Designing a nanobody against a YcfA family protein

The target was a small YcfA family protein from Paenibacillus. The binding site lay along one of its strands and spread over the neighbouring loops and helices.

Target sequence: MPSSGITTGELIRKLLDAECQHIGSKGSHRYFEHAVLPGEKIPVPHAAQLSAKGKDASYIVEKNVKKFLKKIEKAKKLV

Starting nanobody sequence: QVQLVESGGGLVQPGGSLRLSCAASGSISSIYTMGWYRQAPGEQRESVASMLRSGFILYADSVKGRFTISRDNAKNTVALQMNSLKPEDTAVYYCHAILQTFDGRTNYWGQGTQVTVSS

Folding the sequences together gives this model.
């Protein structure tokens, strides 16, 4: 079963726990990066935007966050 | 607010060594990353070494194997041991800290310390 229903706050906490940096917001999104992936940024919509788009949009954001976190772990092994 | 105090710069011959130190004080519980940047005249400031809160370390390729970053959590200091120094390492070296909150990050910089590698 997918983890649909996760909040934006929980996703941001996962990114921060993985030592991503919240570099700022642009429009309706917060942007994050990690030092091991220079130049790569991941957007996370504000919580209000996720509520307006429903669970399918939340699942997509969660999937993208998980993919970014996996990329971080792979990159750490290469340094 | 965070204050960063650097020390250890100077003039050294090629092949020599220097140790830079940076002490952090103030509201330091939120420090996420500490490290070192450098800037040579006419060049952009570049990352030299950084240590994440977990202890994960990143070095610039040009200093790998020659420079070592270390941390003393009890004193909230970070040090950069610089060995096998080359003229191209000549730069102002800046201590750098990132404080990370849920809503963003704040960068703090030291005043800089000059490192000159010259015959």
């Amino acid at each position: 079963m997918p983890s649909s229903g996760i909040t934006t706050g929980e996703l941001i906490r996962k990114l921060l726990d993985a030592e991503c940096q919240h570099i700022g917001s642009k429009g309706s999104h917060r942007y994050f990066e990690h030092a091991v992936l220079p130049g790569e940024k991941i957007p996370v919509p504000h919580a209000a935007q996720l509520s307006a788009k429903g669970k399918d949009a939340s699942y997509i954001v969660e999937k993208n966050v998980k993919k970014f976190l996996k990329k971080i772990e792979k990159a750490k092994k290469l340094v | 607010q965070v204050q960063l105090v650097e020390s250890g710069g100077g003039l050294v011959q090629p092949g020599g060594s220097l140790r830079l130190s940076c002490a952090a004080s103030g509201s330091i519980s939120s420090i996420y990353t500490m490290g070192w940047y450098r800037q040579a005249p006419g060049e952009q400031r570049e990352s030299v070494a950084s240590m994440l809160r977990s202890g994960f370390i990143l070095y610039a390729d040009s200093v790998k194997g020659r420079f070592t970053i270390s941390r003393d959590n009890a004193k909230n200091t970070v040090a950069l041991q610089m060995n096998s120094l080359k003229p191209e390492d000549t730069a102002v070296y800046y201590c750098h800290a990132i404080l990370q909150t849920f809503d963003g990050r704040t960068n703090y910089w030291g005043q800089g310390t000059q490192v000159t590698v010259s015959s």

Residues are numbered sequentially along each chain, without an antibody numbering scheme. Every structure and every effect on binding here was predicted by computer, not measured.

In the starting model, the nanobody used all three of its binding loops. In CDR1, Tyr32 lay against target Glu19, Cys20 and Gln21. In CDR2, Leu52, Arg53 and Ser54 gathered around target Glu19, while Phe56 and Leu58 covered a largely hydrophobic target patch of Ala35, Val36, Lys76 and Val79. CDR3 ran along the target strand carrying Gln21 and His22. In each round, a script made one or more changes to the incumbent, the best nanobody so far.

Round 1. Grafting Leu58Val+Thr101Tyr+Asp103His onto the starting design loosened its predicted grip on the target. Leu58 had reached target Ala35, Val36 and Val79, but the shorter valine reached only Ala35. Binder position 101 stayed at the fringe, and His103 kept the backbone hydrogen bond to target His22, although the neighbouring Phe102 lost its own. Thinner cover of the hydrophobic patch was a plausible cause, but the changes were not tested apart. The starting design remained the incumbent.

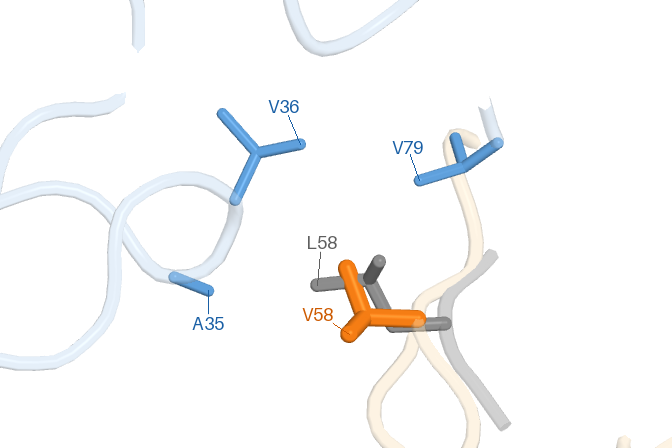
Leu58Val beside target Ala35, Val36 and Val79, with the old side chain in gray, the new one in orange and target residues in blue. Dashes in these pictures mark polar contacts in a single prediction; a bond that most other predictions lack is treated as absent in the text.

Round 2. For Leu52Tyr+Phe102Tyr+Gly104His, predicted binding was far lower, and the changes were dropped. Binder Leu52 had rested on target Glu19, Phe102 on target Gly9 and Ile12, and the backbones of Phe102 and Gly104 had bonded to target His22. The variant could not be placed reliably, so its contacts were unknown. All three replacements added bulk, which may have crowded the interface.

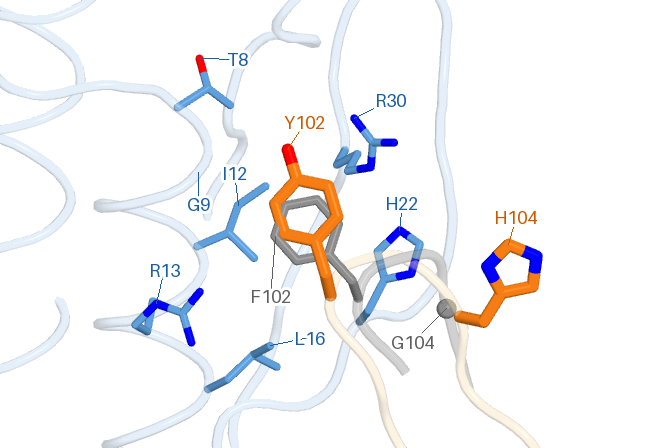
Phe102Tyr and Gly104His, with target residues including Gly9, Ile12, Leu16 and His22.

Round 3. When Tyr32Leu+Asp103Glu was introduced, the model showed tighter binding. Tyr32 had hydrogen-bonded to the backbone of target Leu16 and Cys20 and lain across Glu19 to Gln21, whereas leucine simply leaned on Glu19. Glu103 kept the backbone hydrogen bond to target His22. The contacts did not explain the gain, though the large ring may have been an awkward fit. Both changes went into the new incumbent.

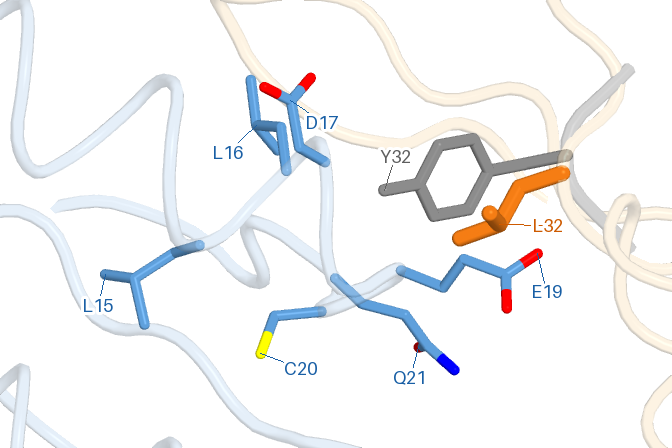
Tyr32Leu, with target residues including Leu16, Glu19, Cys20 and Gln21.

Round 4. Adding Leu52Asp+Phe102Tyr to the incumbent greatly weakened its modelled grip, and the pair was discarded. Leu52 had sat against target Glu19 and Phe102 against target Ile12, but no trustworthy arrangement emerged for the variant. Aspartate would have put a negative charge beside that glutamate, making repulsion a reasonable guess. The tyrosine could also have contributed.

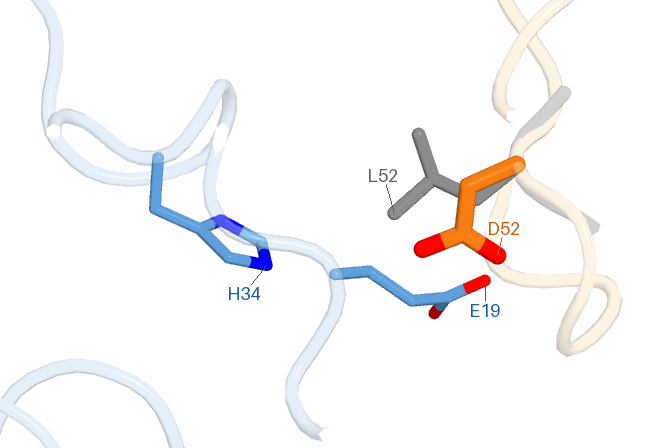
Leu52Asp laid onto the earlier design's pose, beside target Glu19 and His34.

Round 5. For Leu58Pro+Phe102Leu, computed binding was much lower, and the incumbent stood. The model found no dependable placement. Proline would probably have given up Leu58's reach across target Ala35, Val36 and Val79, and its ring can distort a backbone. Any effect of trimming binder Phe102, which had touched target Ile12, could not be separated out.

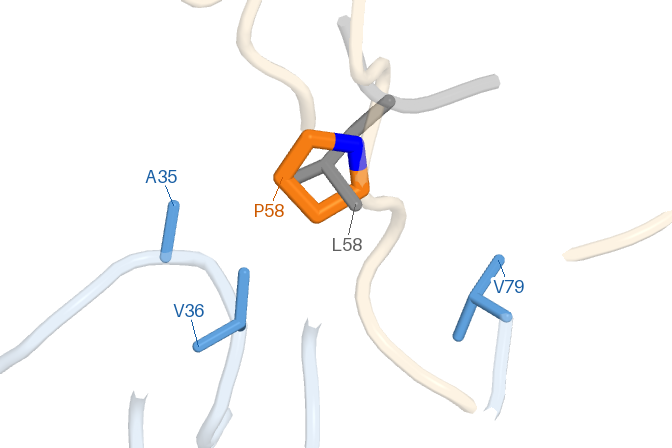
Leu58Pro beside target Ala35, Val36 and Val79.

Round 6. With Phe56Asp introduced, the prediction was far looser binding. The phenyl ring had nestled against target Val36, Lys76 and Val79, and without it the binder's position became uncertain. Aspartate might in principle pair with the lysine, but the result suggested that this spot depended on nonpolar contact with the valines and the lysine's carbon chain. Phe56 stayed.

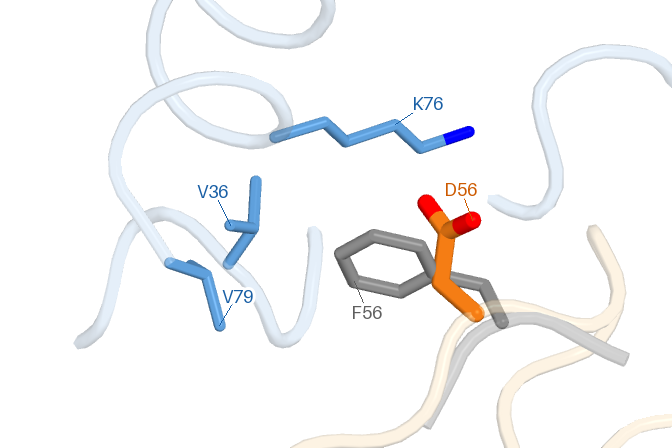
Phe56Asp laid onto the earlier design's pose, beside target Val36, Lys76 and Val79.

Round 7. Grafting Leu32Tyr+Glu103Asp+Arg105Pro onto the incumbent sharply loosened its predicted hold. This amounted to the starting design with a proline at 105, and it yielded no credible complex. Arg105 had contacted target Gln21 and Ile23, formed a salt bridge with Glu33 and paired backbone to backbone with His22. Proline lacks a backbone NH and may have disrupted that pairing, on top of the undoing of round 3. Nothing was kept.

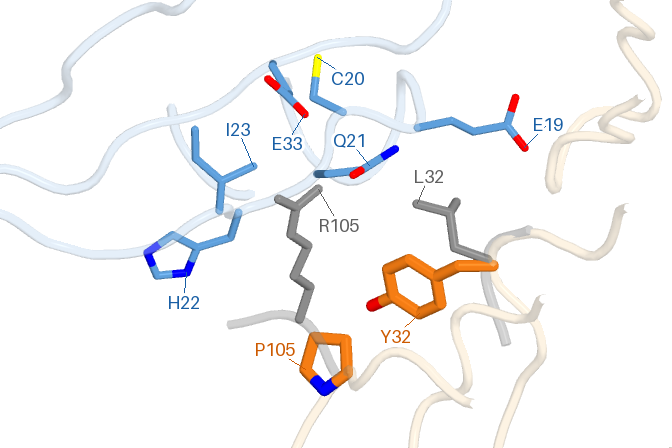
Arg105Pro and Leu32Tyr laid onto the earlier design's pose, with target Glu19 to Ile23 and Glu33.

Round 8. For Leu32Gln+Glu103Asp, predicted binding was about steady, so the incumbent stayed. Gln32 still rested on target Glu19 and added a hydrogen bond to its backbone, while Asp103 only grazed target His22, where Glu103 had made a bond. This variant differed from the starting design only at position 32, which suggested that replacing the tyrosine had been the useful part of round 3.

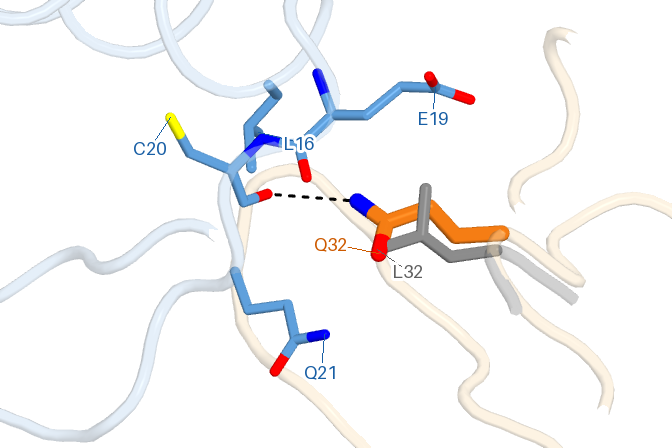
Leu32Gln beside target Leu16, Glu19, Cys20 and Gln21.

Round 9. When Arg53Gln+Ser54Arg went in, the model showed much looser binding, and neither change survived. Both original residues had bonded to target Glu19 through their backbones, and Ser54 had added its hydroxyl. The variant had no reliable placement. Arginine can attract a glutamate, but here it may have been too large for a turn that held the acid with short hydrogen bonds.

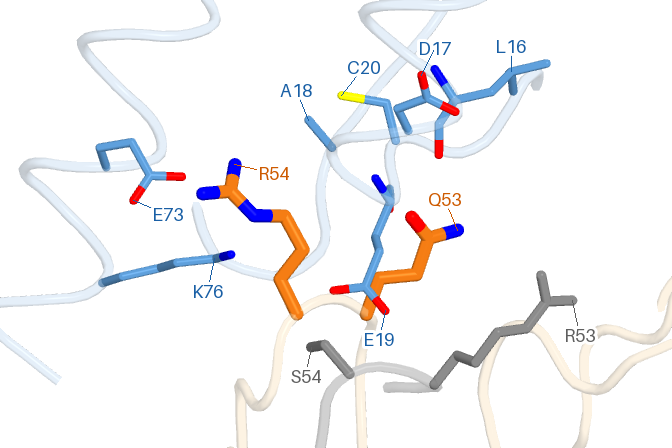
Arg53Gln and Ser54Arg laid onto the earlier design's pose, with target Leu16 to Cys20, Glu73 and Lys76.

Round 10. Putting Leu32Met into the incumbent left its computed grip essentially unchanged. Methionine kept leucine's contact with target Glu19 and also reached Gln21, to no evident benefit. Together with round 8, this suggested a position that tolerated several medium-sized side chains. Leucine was retained.

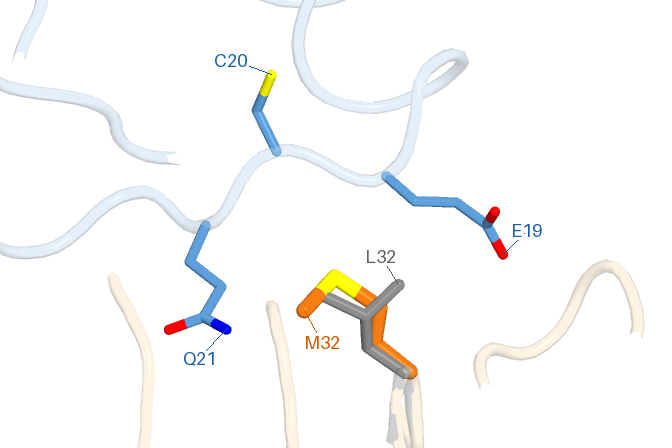
Leu32Met beside target Glu19, Cys20 and Gln21.

Round 11. For Phe102Met, modelled binding held roughly steady. Phenylalanine had touched target Ile12 and bonded through its backbone to target His22, whereas methionine merely brushed His22. That these losses cost so little implied that the ring had not been contributing much. The incumbent was unchanged.

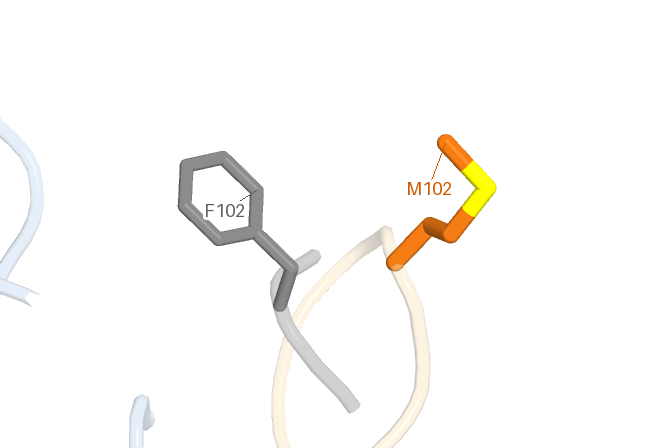
Phe102Met, with the old binder laid onto the new pose and no target residue near enough to draw.

Round 12. Introducing Leu52Lys+Phe56Met gave far looser predicted binding, and the pair was set aside. The model could not settle on a complex. Lysine offered a positive charge where Leu52 had met target Glu19, but methionine removed the flat ring from target Val36, Lys76 and Val79. Losing that ring would fit round 6, although either change could have been responsible.

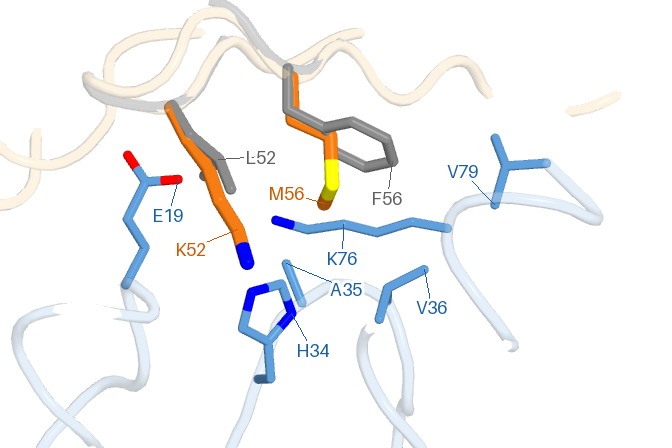
Leu52Lys and Phe56Met laid onto the earlier design's pose, with target residues including Glu19, Val36, Lys76 and Val79.

Round 13. Grafting Arg105Ser onto the incumbent improved its predicted grip. Serine gave up the salt bridge with target Glu33 and the contact with Ile23. It kept the interactions with target Gln21 and the backbone pairing with His22, and its hydroxyl added a hydrogen bond to the His22 backbone. A short side chain fastened to the strand may have been worth more than a flexible arginine's salt bridge. Ser105 was carried forward.

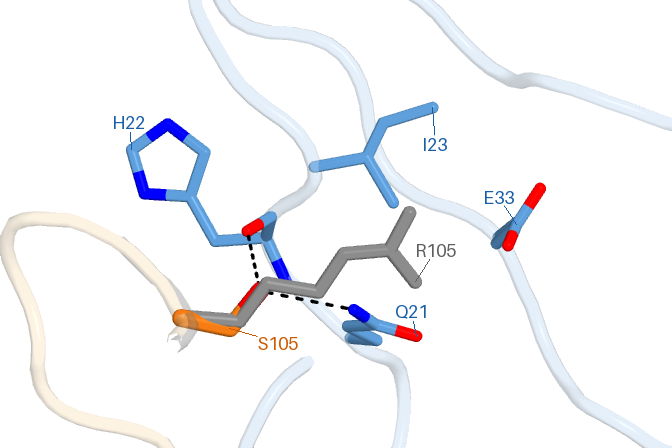
Arg105Ser beside target Gln21, His22, Ile23 and Glu33.

Round 14. For Leu32Ile+Ile57Leu+Phe102Tyr, computed binding was lower, and the incumbent held. Leu32 by now touched both target Glu19 and Gln21, but isoleucine kept only Gln21. Binder position 57 still just skimmed target Val79. Tyr102 lost the contact with target Ile12 and the bond to His22, while binder Gln100 and Gly104 lost their holds on target Leu16 and His22, respectively. An unsettled CDR3 seemed likely, though Phe102Tyr had never been tested alone.

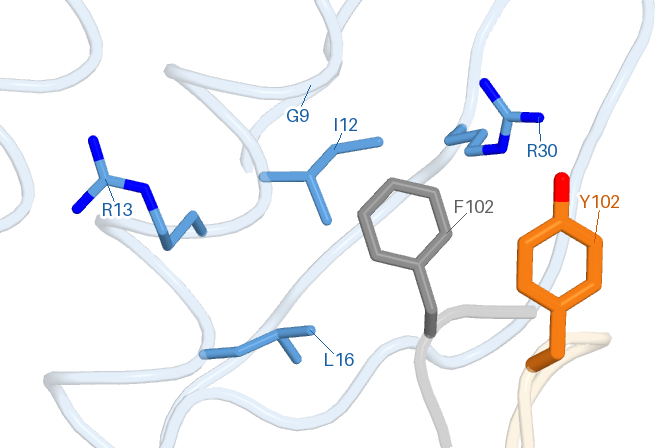
Phe102Tyr beside target Gly9, Ile12, Arg13, Leu16 and Arg30.

Round 15. When Ser29Val+Ile57Ala+Phe102Ile was introduced, the prediction was tighter binding. Neither Val29 nor Ala57 made lasting contact with the target. Ile102 settled against target Leu16 and Leu50, whereas the ring had met Ile12. Binder Gln100 traded its packing against target Leu16 and His22 for a hydrogen bond to the Cys20 backbone, and Ser105 lost its backbone pairing with target His22. A branched aliphatic side chain meeting two leucines was a plausible source of the gain, but it was not isolated. All three changes joined the incumbent.

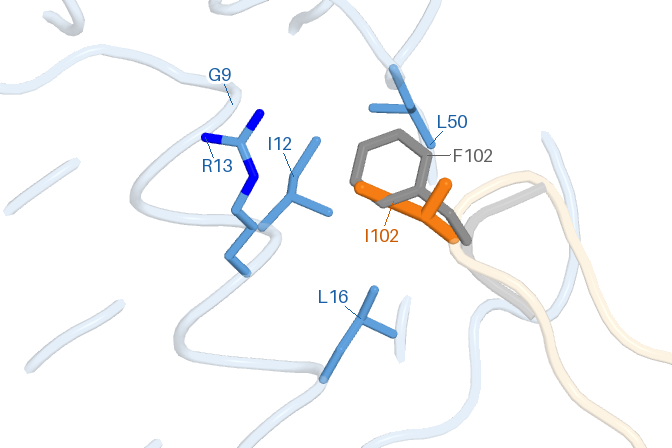
Phe102Ile beside target Gly9, Ile12, Arg13, Leu16 and Leu50.

Round 16. Adding Phe56Tyr to the incumbent greatly loosened its modelled grip. The ring still met target Val36 and Lys76 but no longer Val79. Binder Leu58 also lost target Val79, and Ile102 lost target Leu50. The extra hydroxyl seemed to fit poorly at the hydrophobic patch and may have shifted the whole binder. Phenylalanine was kept.

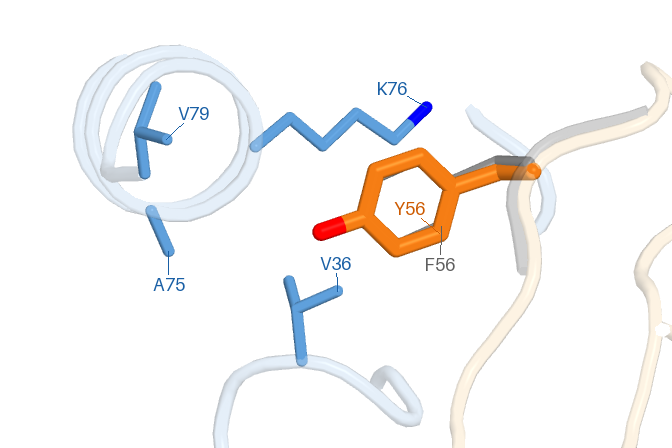
Phe56Tyr beside target Val36, Ala75, Lys76 and Val79.

Round 17. For Ser30Arg+Leu32Tyr+Ala57Pro, predicted binding was far lower, and the set was rejected. Binder position 30 had no persistent contact before or after, and Pro57 only grazed target Val79. Tyr32 kept leucine's contacts, adding target Cys20 and a hydrogen bond to the Glu19 backbone. These contacts did not account for the drop. The tyrosine may again have fitted awkwardly, or proline may have strained CDR2 between Phe56 and Leu58.

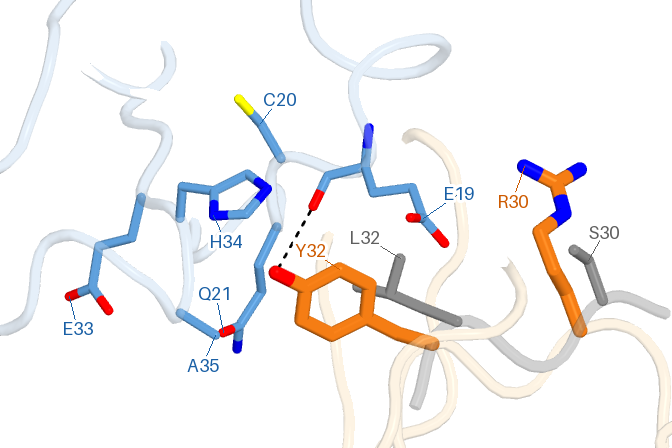
Leu32Tyr and Ser30Arg, with target Glu19 to Gln21 and Glu33 to Ala35.

Round 18. With Ser54Lys+Gln100Leu introduced, the model showed much looser binding. Lys54 kept the backbone bond to target Glu19 and reached the backbone of Asp17, but serine's side-chain bond to Glu19 was gone. Gln100 had bonded to the backbone of target Cys20 and His22 and rested on Gln21, whereas leucine made no stable contact. Binder Ile102 also lost target Leu50. The missing hydrogen bonds probably mattered, though neither change could be blamed alone, and neither was kept.

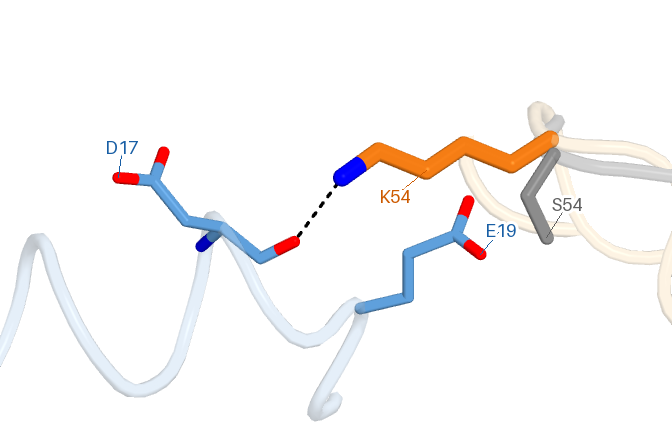
Ser54Lys beside target Asp17 and Glu19.

The best design overall was the incumbent from round 15, carrying Ser29Val+Tyr32Leu+Ile57Ala+Phe102Ile+Asp103Glu+Arg105Ser. It was predicted to bind far better than the start, and its interface was modelled with confidence.

Final nanobody sequence: QVQLVESGGGLVQPGGSLRLSCAASGSIVSILTMGWYRQAPGEQRESVASMLRSGFALYADSVKGRFTISRDNAKNTVALQMNSLKPEDTAVYYCHAILQTIEGSTNYWGQGTQVTVSS

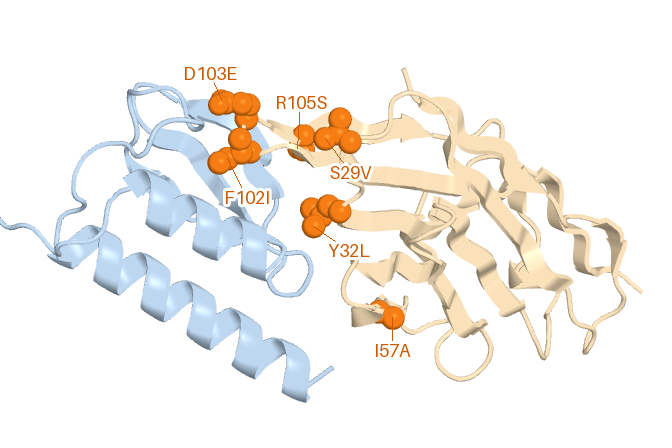
The whole final complex, with the target in pale blue, the binder in pale orange and side chains that differ from the start as orange spheres.

For this target, the predictions favored keeping CDR2's contact residues intact. That meant phenylalanine at binder position 56 and leucine at 58 over target Ala35, Val36, Lys76 and Val79, with Leu52, the Arg53 backbone and the small Ser54 around target Glu19. At binder position 32 they favored a medium-sized side chain, with leucine, methionine and glutamine faring similarly.

In CDR3, they favored polar side chains that bonded to the target's backbone: Gln100 to target Cys20 and His22, Ser105 to target His22 and, in the final model, Glu103 to target Leu50 and Ser51. Between these, Ile102 supplied aliphatic contact with target Leu16 and Leu50.

The clearest things to avoid were aspartate and tyrosine at binder position 56. On the weaker evidence of combined changes, the predictions also disfavored tyrosine at 32 or 102, proline at 57, 58 or 105, a shorter residue at 58, charged or bulky residues at 52 and 54, and leucine at 100. Throughout, a side chain's fit appeared to count for more than an opposite charge or an additional contact.